Designing a minibinder against a Catenulispora protein

The target is the mycothiol-dependent maleylpyruvate isomerase metal-binding domain-containing protein from Catenulispora.

Target sequence: MAALSPSDGLLEQVAAYSAEAVSAVTLEDLSAPTPCRQWNLLALMLHLNSSLGALIDTLQDGRPDLLGALRRVGGKRTGKRTGKGNGTDVPDPGRLGVEDDIGILLAAAVQYRTEKLVRVNDALRERDGPDIVLVGGRPLPCDLVAGAGAVELAVHSWDIARACGRILPIPDAPAAELLDLSTLIVDGAGRPGLFASAVAAPPDAGPGDRLIALLGRTPV

Starting binder: MRRRRDLSHEEEIALLYLLIFLFGGDEAVEIYEEVERIVDEFDDEEEIDEEMEEIFRRFQKNSPW

Predicted structure:
């Protein structure tokens, strides 16, 4: 076996979990703190939506400009709380012209991109030929992009539910696979600077709580 | 991921860029740019890895996830 590949159903299972996690988000929740200490719920969901967009672009176009994407999202130089930005980061006003709560609209945007990511990944897995993309001009297997995306989506969906005051465990089967992927990612390329220190999991913790603890969150 | 026939060094750097994007938080731009500087400045894999360790030690205390 060459590289660890996510199972065929993993991203779809995580997408279903994410849909449940975001389903309760409302405007009132958006200022709540999250397990990501830098970000309240609004900022976390904007980050997640941006991550999903970049993951889709990476898998479809094969040459993402990740640094450019980070710089566009990081427009916190000005207009942080009150600035609407220049409107380039939000949907068309006509698409927001409904009476819907902005939290509900943002949740719908995340769900849309999550579903698109699943479709794009499924299409790639059905093709013949090399599934390599260029990140920073360097080759990366699409399966690793999908795996890292699945971890990102699952863990931030858990953070979203937590911020809304919900206890929403990641289901055991996807959680076990995500735990294996996260252990390899954390121990391999990313541990010292990107992730908070692991938290001790209870001795009888299931795979979901172990995953969350591995990534520096307190299960519960 | 299997450690034995793992990624080439180039693939590891590509994965690192992706992980910085996904998990680097508000510091992601700064971390990404430091990694780019290192890989542009050094050719030797061992020197690159040593410089990477120093970058991530600096950011570990402020780790966002």
């Amino acid at each position: 076996m060459a590289a660890l590949s996510p199972s065929d159903g993993l991203l779809e299972q995580v997408a279903a979990y994410s849909a449940e996690a975001v389903s309760a988000v409302t405007l009132e929740d958006l200022s709540a703190p999250t397990p990501c200490r830098q970000w309240n719920l609004l900022a976390l969901m904007l980050h997640l939506n941006s991550s999903l967009g970049a993951l889709i672009d990476t898998l479809q176009d094969g040459r993402p400009d990740l640094l450019g994407a980070l710089r566009r999202v990081g427009g916190k130089r000005t207009g942080k709380r009150t600035g609407k930005g220049n409107g380039t980061d939000v949907p068309d006003p006509g698409r927001l012209g409904v009476e819907d709560d902005i939290g509900i609209l943002l949740a719908a945007a995340v769900q849309y991109r999550t579903e698109k990511l699943v479709r794009v990944n499924d299409a790639l897995r059905e093709r013949d030929g090399p599934d390599i993309v260029l990140v920073g001009g360097r080759p990366l297997p699409c399966d690793l992009v999908a795996g890292a995306g699945a971890v990102e989506l699952a863990v931030h969906s858990w953070d979203i539910a937590r911020a809304c005051g919900r206890i929403l465990p990641i289901p055991d089967a996807p959680a076990a696979e995500l735990l294996d992927l996260s252990t390899l990612i954390v121990d391999g390329a990313g541990r010292p600077g990107l992730f908070a220190s692991a938290v001790a999991a209870p001795p009888d913790a299931g795979p979901g709580d172990r995953l969350i603890a591995l990534l520096g969150r307190t299960p519960v | 991921m299997r450690r034995r026939r793992d990624l080439s060094h180039e693939e590891e750097i590509a994965l690192l860029y992706l992980l910085i994007f996904l998990f680097g938080g508000d510091e992601a731009v700064e971390i990404y740019e430091e990694v780019e500087r290192i890989v542009d400045e050094f050719d030797d894999e061992e020197e690159i890895d040593e410089e990477m360790e120093e970058i991530f030690r600096r950011f570990q205390k402020n780790s966002p996830w």

Every structure and outcome here is computed, and none comes from a measurement.

Step 1. Q: Binder Tyr17 rests on target Val135 and Gly136, while binder Gly24 and Gly25 only graze the target. What does Y17A/G24S/G25S do?

A: It ranks far lower than the starting design, which stays the template, and yields no reliable bound structure. Alanine may leave too little packing, or the serines may crowd the end of the binder's first helix.

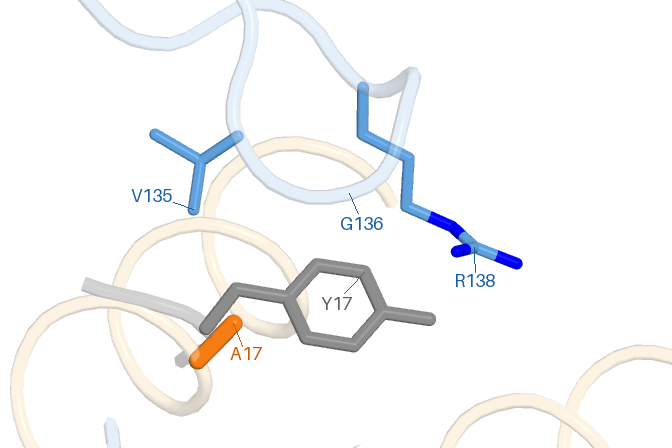
Y17A near target Val135, Gly136 and Arg138, with the old side chain gray, the new one orange and target residues blue. Throughout, dashed lines are the polar contacts of just the one model drawn; the description keeps to bonds found in a majority of the models.

Step 2. Q: Binder Glu11, Ile13 and Ala28 touch target Pro139, Arg138 and Leu70, respectively. How does E11M/I13E/A28I fare?

A: Computed binding goes down sharply. The binder cannot be placed with confidence, so no contacts reveal which replacement is responsible.

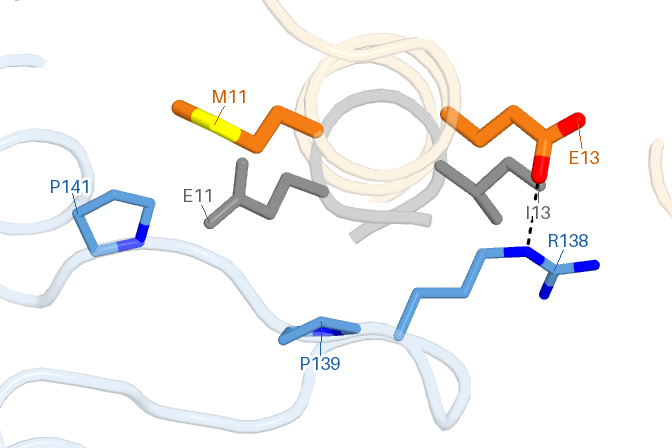
E11M/I13E with target Arg138, Pro139 and Pro141.

Step 3. Q: Binder Asp26 hydrogen-bonds to target Gln38 and Trp39. In the binder's tail, Ser63 bonds to the target backbone from Leu194 to Ala196, and Trp65 lies against target Phe195 and Arg217. What follows from D26N/S63A/W65F?

A: It ranks better and becomes the template. Binder Asn26 keeps the aspartate's bonds, while Ala63 trades the serine's for packing against target Phe195. Binder Phe65 adds target Val155, His156 and Leu215 as neighbors, and its backbone bonds to target Leu194 and Arg217. The smaller ring may fit more deeply, though no replacement is tested alone.

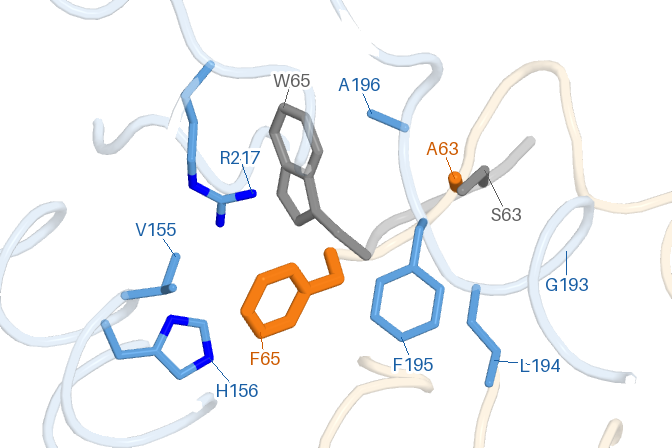
S63A/W65F with target Val155, His156, Leu194, Phe195 and Arg217.

Step 4. Q: In the binder's first helix, Leu15 touches target Leu140, and Phe21 sits among target Ser51, Ala54, Leu66, Ala69 and Leu70. What about L15F/F21Y?

A: The pair is predicted to strengthen binding and joins the template. Binder Phe15 reaches target Leu144, Ala148 and Ile185 as well as Leu140. Binder Tyr21 keeps the ring's contacts and hydrogen-bonds to target Ser50. Fuller nonpolar packing, the added bond or both could explain the gain.

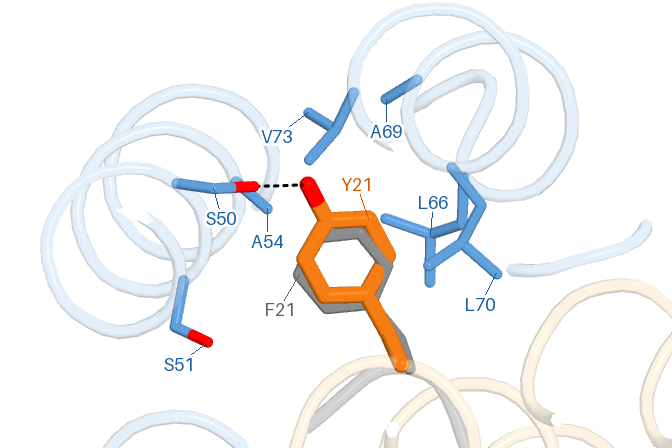
F21Y among target Ser50, Ser51, Ala54, Leu66, Ala69 and Leu70.

Step 5. Q: Binder Arg2 has no lasting partner on the target, and Ile31, in the second helix, brushes target Leu194. Where does R2K/I31Q rank?

A: Far lower than the template. Neither new residue holds a target contact, the binder shifts, and its Tyr17 leaves target Val135 and Gly136. Polar glutamine may unsettle the packing of the binder's own helices.

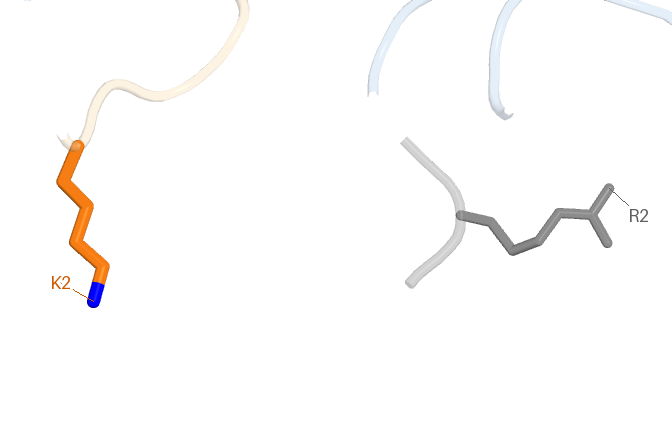
R2K, with the old binder overlaid on the new pose and no target residue near enough to draw.

Step 6. Q: Binder Tyr17 covers target Val135 and Gly136, and Phe56, in the third helix, leans on target Arg191. What is the effect of Y17L/F56M?

A: It is predicted to be harmless, without displacing the template. Binder Leu17 retains target Val135, and binder Met56 meets target Gly190 and Gly193. Leucine may preserve packing that the alanine of step 1 cannot.

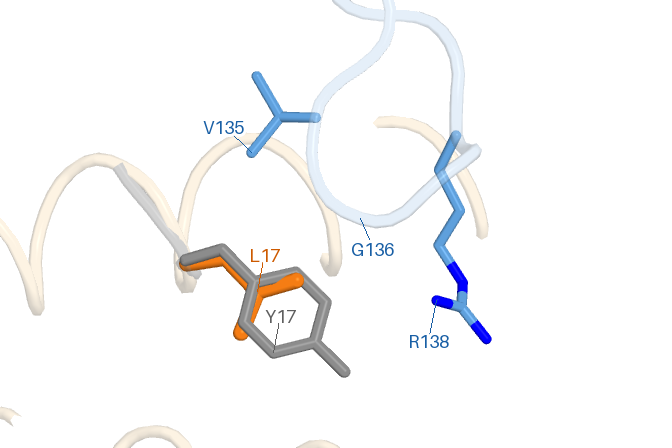
Y17L beside target Val135, Gly136 and Arg138.

Step 7. Q: Binder Pro64 rests on target Leu194, which binder Ile31 skims, while binder Arg2 lacks a stable contact. How does R2K/I31Q/P64Q compare?

A: It ranks much worse. Binder Gln64 touches target Arg37, and the salt bridge from binder Glu10 to target Arg138 disappears. The pair shared with step 5 is the likely cause.

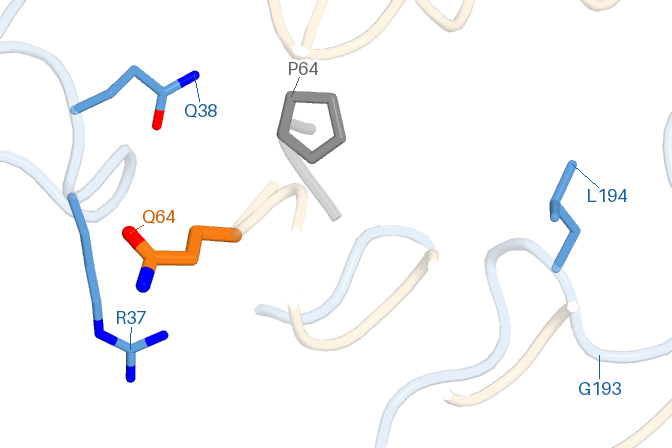
P64Q with target Arg37, Gln38, Gly193 and Leu194.

Step 8. Q: Binder Asp6 grazes target Met1, binder Asn26 bonds to target Gln38 and Trp39, and binder Gln60 touches target Pro192. What happens with D6V/N26S/Q60F?

A: It is predicted to weaken binding greatly. The binder moves, its Val6 meeting target Leu4 and Gly188, its Ser26 losing the asparagine's bonds and its Phe60 finding no lasting partner. Serine may be too short to anchor the loop, though the other replacements could contribute.

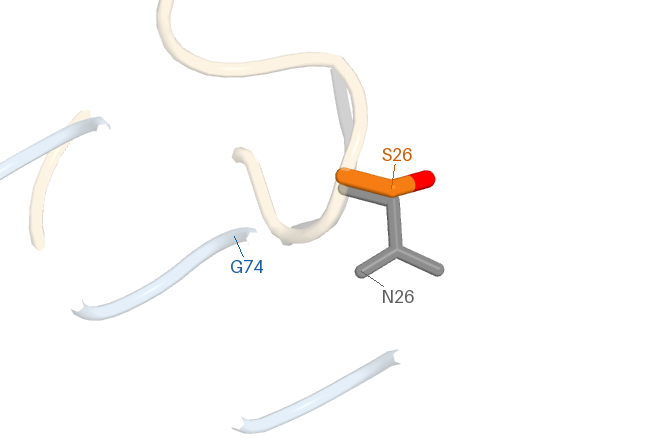
N26S near target Gly74, with the old binder overlaid on the new pose.

Step 9. Q: Binder Val29 contacts target Leu70 and Arg71, binder Glu36 skims target Leu67, and binder Pro64 meets target Leu194. What does V29L/E36L/P64Q bring?

A: Computed binding holds about level, and the template stays. Binder Leu29 keeps the valine's partners, Leu36 settles against target Leu67, and binder Gln64 bonds to the backbone of target Gln38. Losses elsewhere, including binder Phe65's bond to target Arg217, may offset these gains.

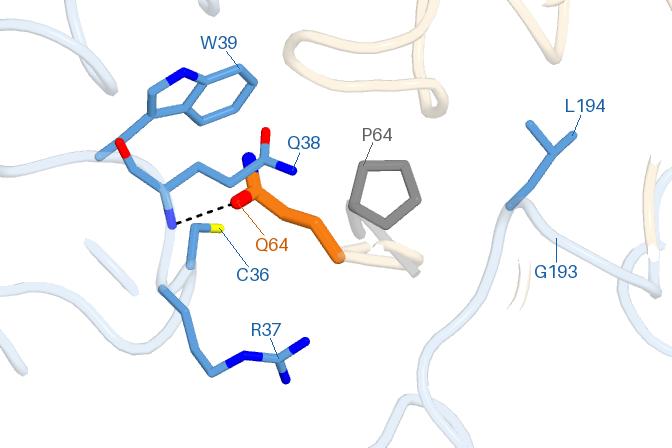
P64Q with target Cys36 through Trp39, Gly193 and Leu194.

Step 10. Q: Binder Val29 again starts against target Leu70 and Arg71, with binder Ile31 and Pro64 by target Leu194. What about V29L/I31Q/P64Q?

A: This set is predicted to be very harmful. The binder shifts, putting its Leu29 on target Leu67 and Arg71 and its Gln64 on target Arg37. Since step 9 tolerates those two replacements, suspicion falls on I31Q, which again makes no stable contact.

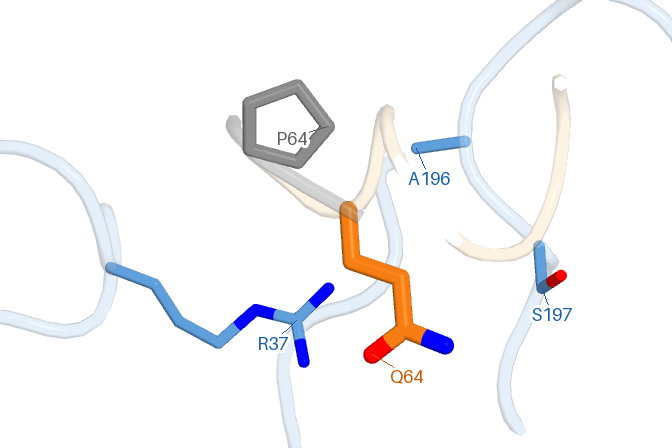
P64Q near target Arg37, Ala196 and Ser197, with the old binder overlaid on the new pose.

Step 11. Q: Binder Arg5 and Arg57 have no regular target partners, while binder Phe56 touches target Arg191. How does R5K/F56M/R57N rank?

A: About the same, so it is not carried forward. Binder Met56 lies against target Pro192 and Gly193, with a backbone bond to the latter. Binder Lys5 and Asn57 hardly engage the target, which may be why they are tolerated.

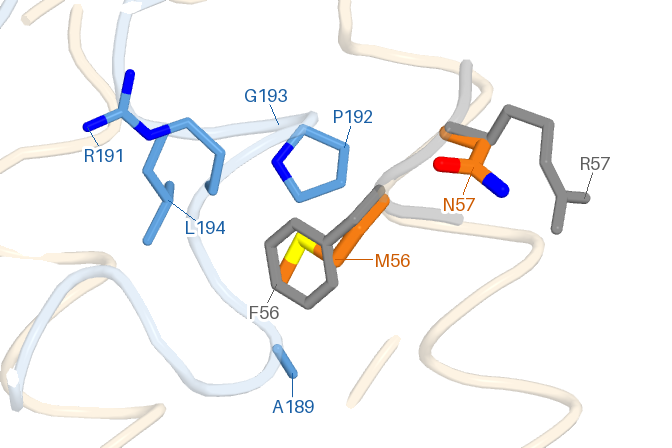
F56M/R57N beside target Ala189 and Arg191 through Leu194.

Step 12. Q: Binder Phe56 and Gln60 rest on target Arg191 and Pro192, respectively. What comes of F56M/Q60A?

A: Predicted binding is essentially unchanged, and the template stands. Binder Met56 touches target Arg191 and Gly193, and binder Ala60 still reaches target Pro192, suggesting that this contact needs no long side chain.

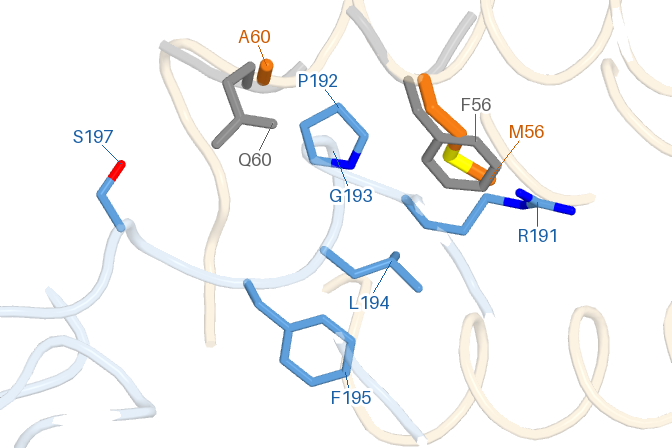
F56M/Q60A beside target Arg191 through Phe195.

Step 13. Q: With binder Phe56 on target Arg191 and binder Pro64 on target Leu194, how does F56M/P64Q do?

A: It ranks alongside the template and is not adopted. Binder Met56 meets target Pro192 and Gly193, and binder Gln64 hydrogen-bonds to target Arg37 and Gln38. Such bonds may merely replace bonds to water.

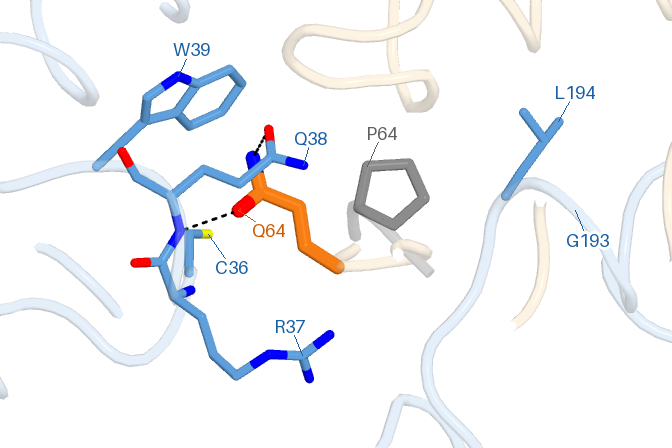
P64Q near target Cys36, Arg37, Gln38 and Leu194.

Step 14. Q: Gly25, in a binder loop, brushes target Gln38 and Trp39, and binder Tyr32 covers target Leu66 and Leu67. What does G25V/Y32D do?

A: Computed binding goes down steeply, and no dependable complex emerges. Charged aspartate probably suits the leucines poorly, and valine may strain a turn that favors glycine, consistent with step 1.

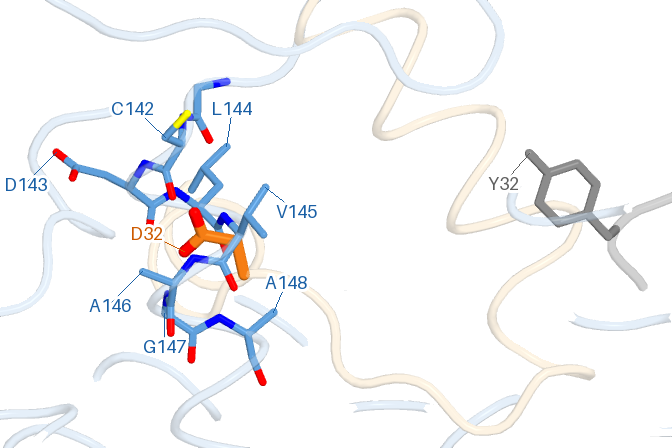
Y32D, overlaid on the earlier design's pose, with target Pro141 through Ala148.

Step 15. Q: Binder Leu19 contacts target Ile185, and binder Asn62 grazes target Arg37. Where does L19W/N62D land?

A: It ranks far worse. Binder Asp62 still only grazes that arginine, while Trp19 adds target Ala148 and Phe195. However, binder Leu22 loses target Ser51, and binder Phe65 loses its packing against target Val155 and Arg217, so the bulky tryptophan may push other anchors out of place.

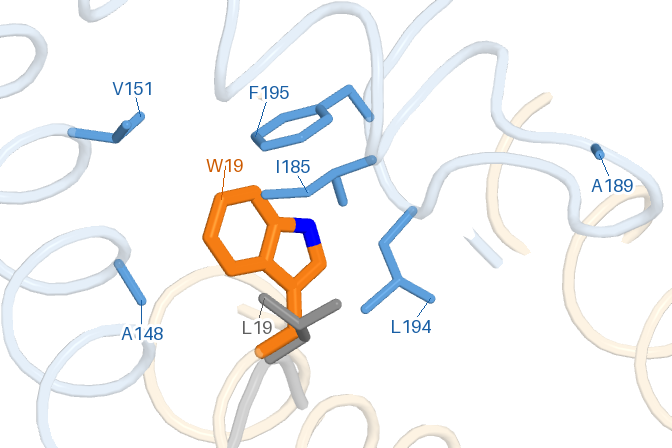
L19W among target Ala148, Val151, Ile185 and Phe195.

The best design is the template from step 4, which carries L15F/F21Y/D26N/S63A/W65F and ranks far higher than the start, with a confidently predicted interface.

Final binder: MRRRRDLSHEEEIAFLYLLIYLFGGNEAVEIYEEVERIVDEFDDEEEIDEEMEEIFRRFQKNAPF

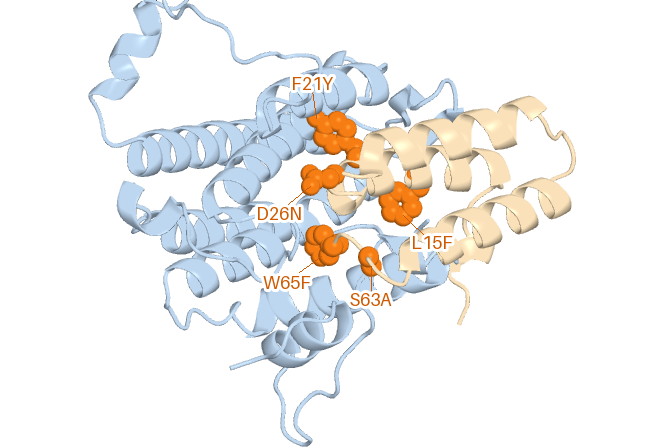
The final complex, with the target pale blue, the binder pale orange and side chains that differ from the start as orange spheres.

The predictions favor a largely nonpolar face on the binder's first helix. Its Phe15, Leu18, Leu19 and Leu22 cover the target around Leu140, Ala148 and Ile185, its Tyr21 offers a hydroxyl to target Ser50, and position 17 accepts tyrosine or leucine. They also favor binder Asn26 bonding to target Gln38 and Trp39, binder Tyr32 over target Leu66 and Leu67, and binder Phe65 beside target Val155 and Phe195. Binder positions 56 and 64 tolerate methionine and glutamine, respectively, without gain.

Although replacements are only tested in groups, the predictions argue most consistently against glutamine at binder position 31. More tentatively, they disfavor tryptophan at 19, serine at 26, aspartate at 32 and replacing the glycines at 24 and 25.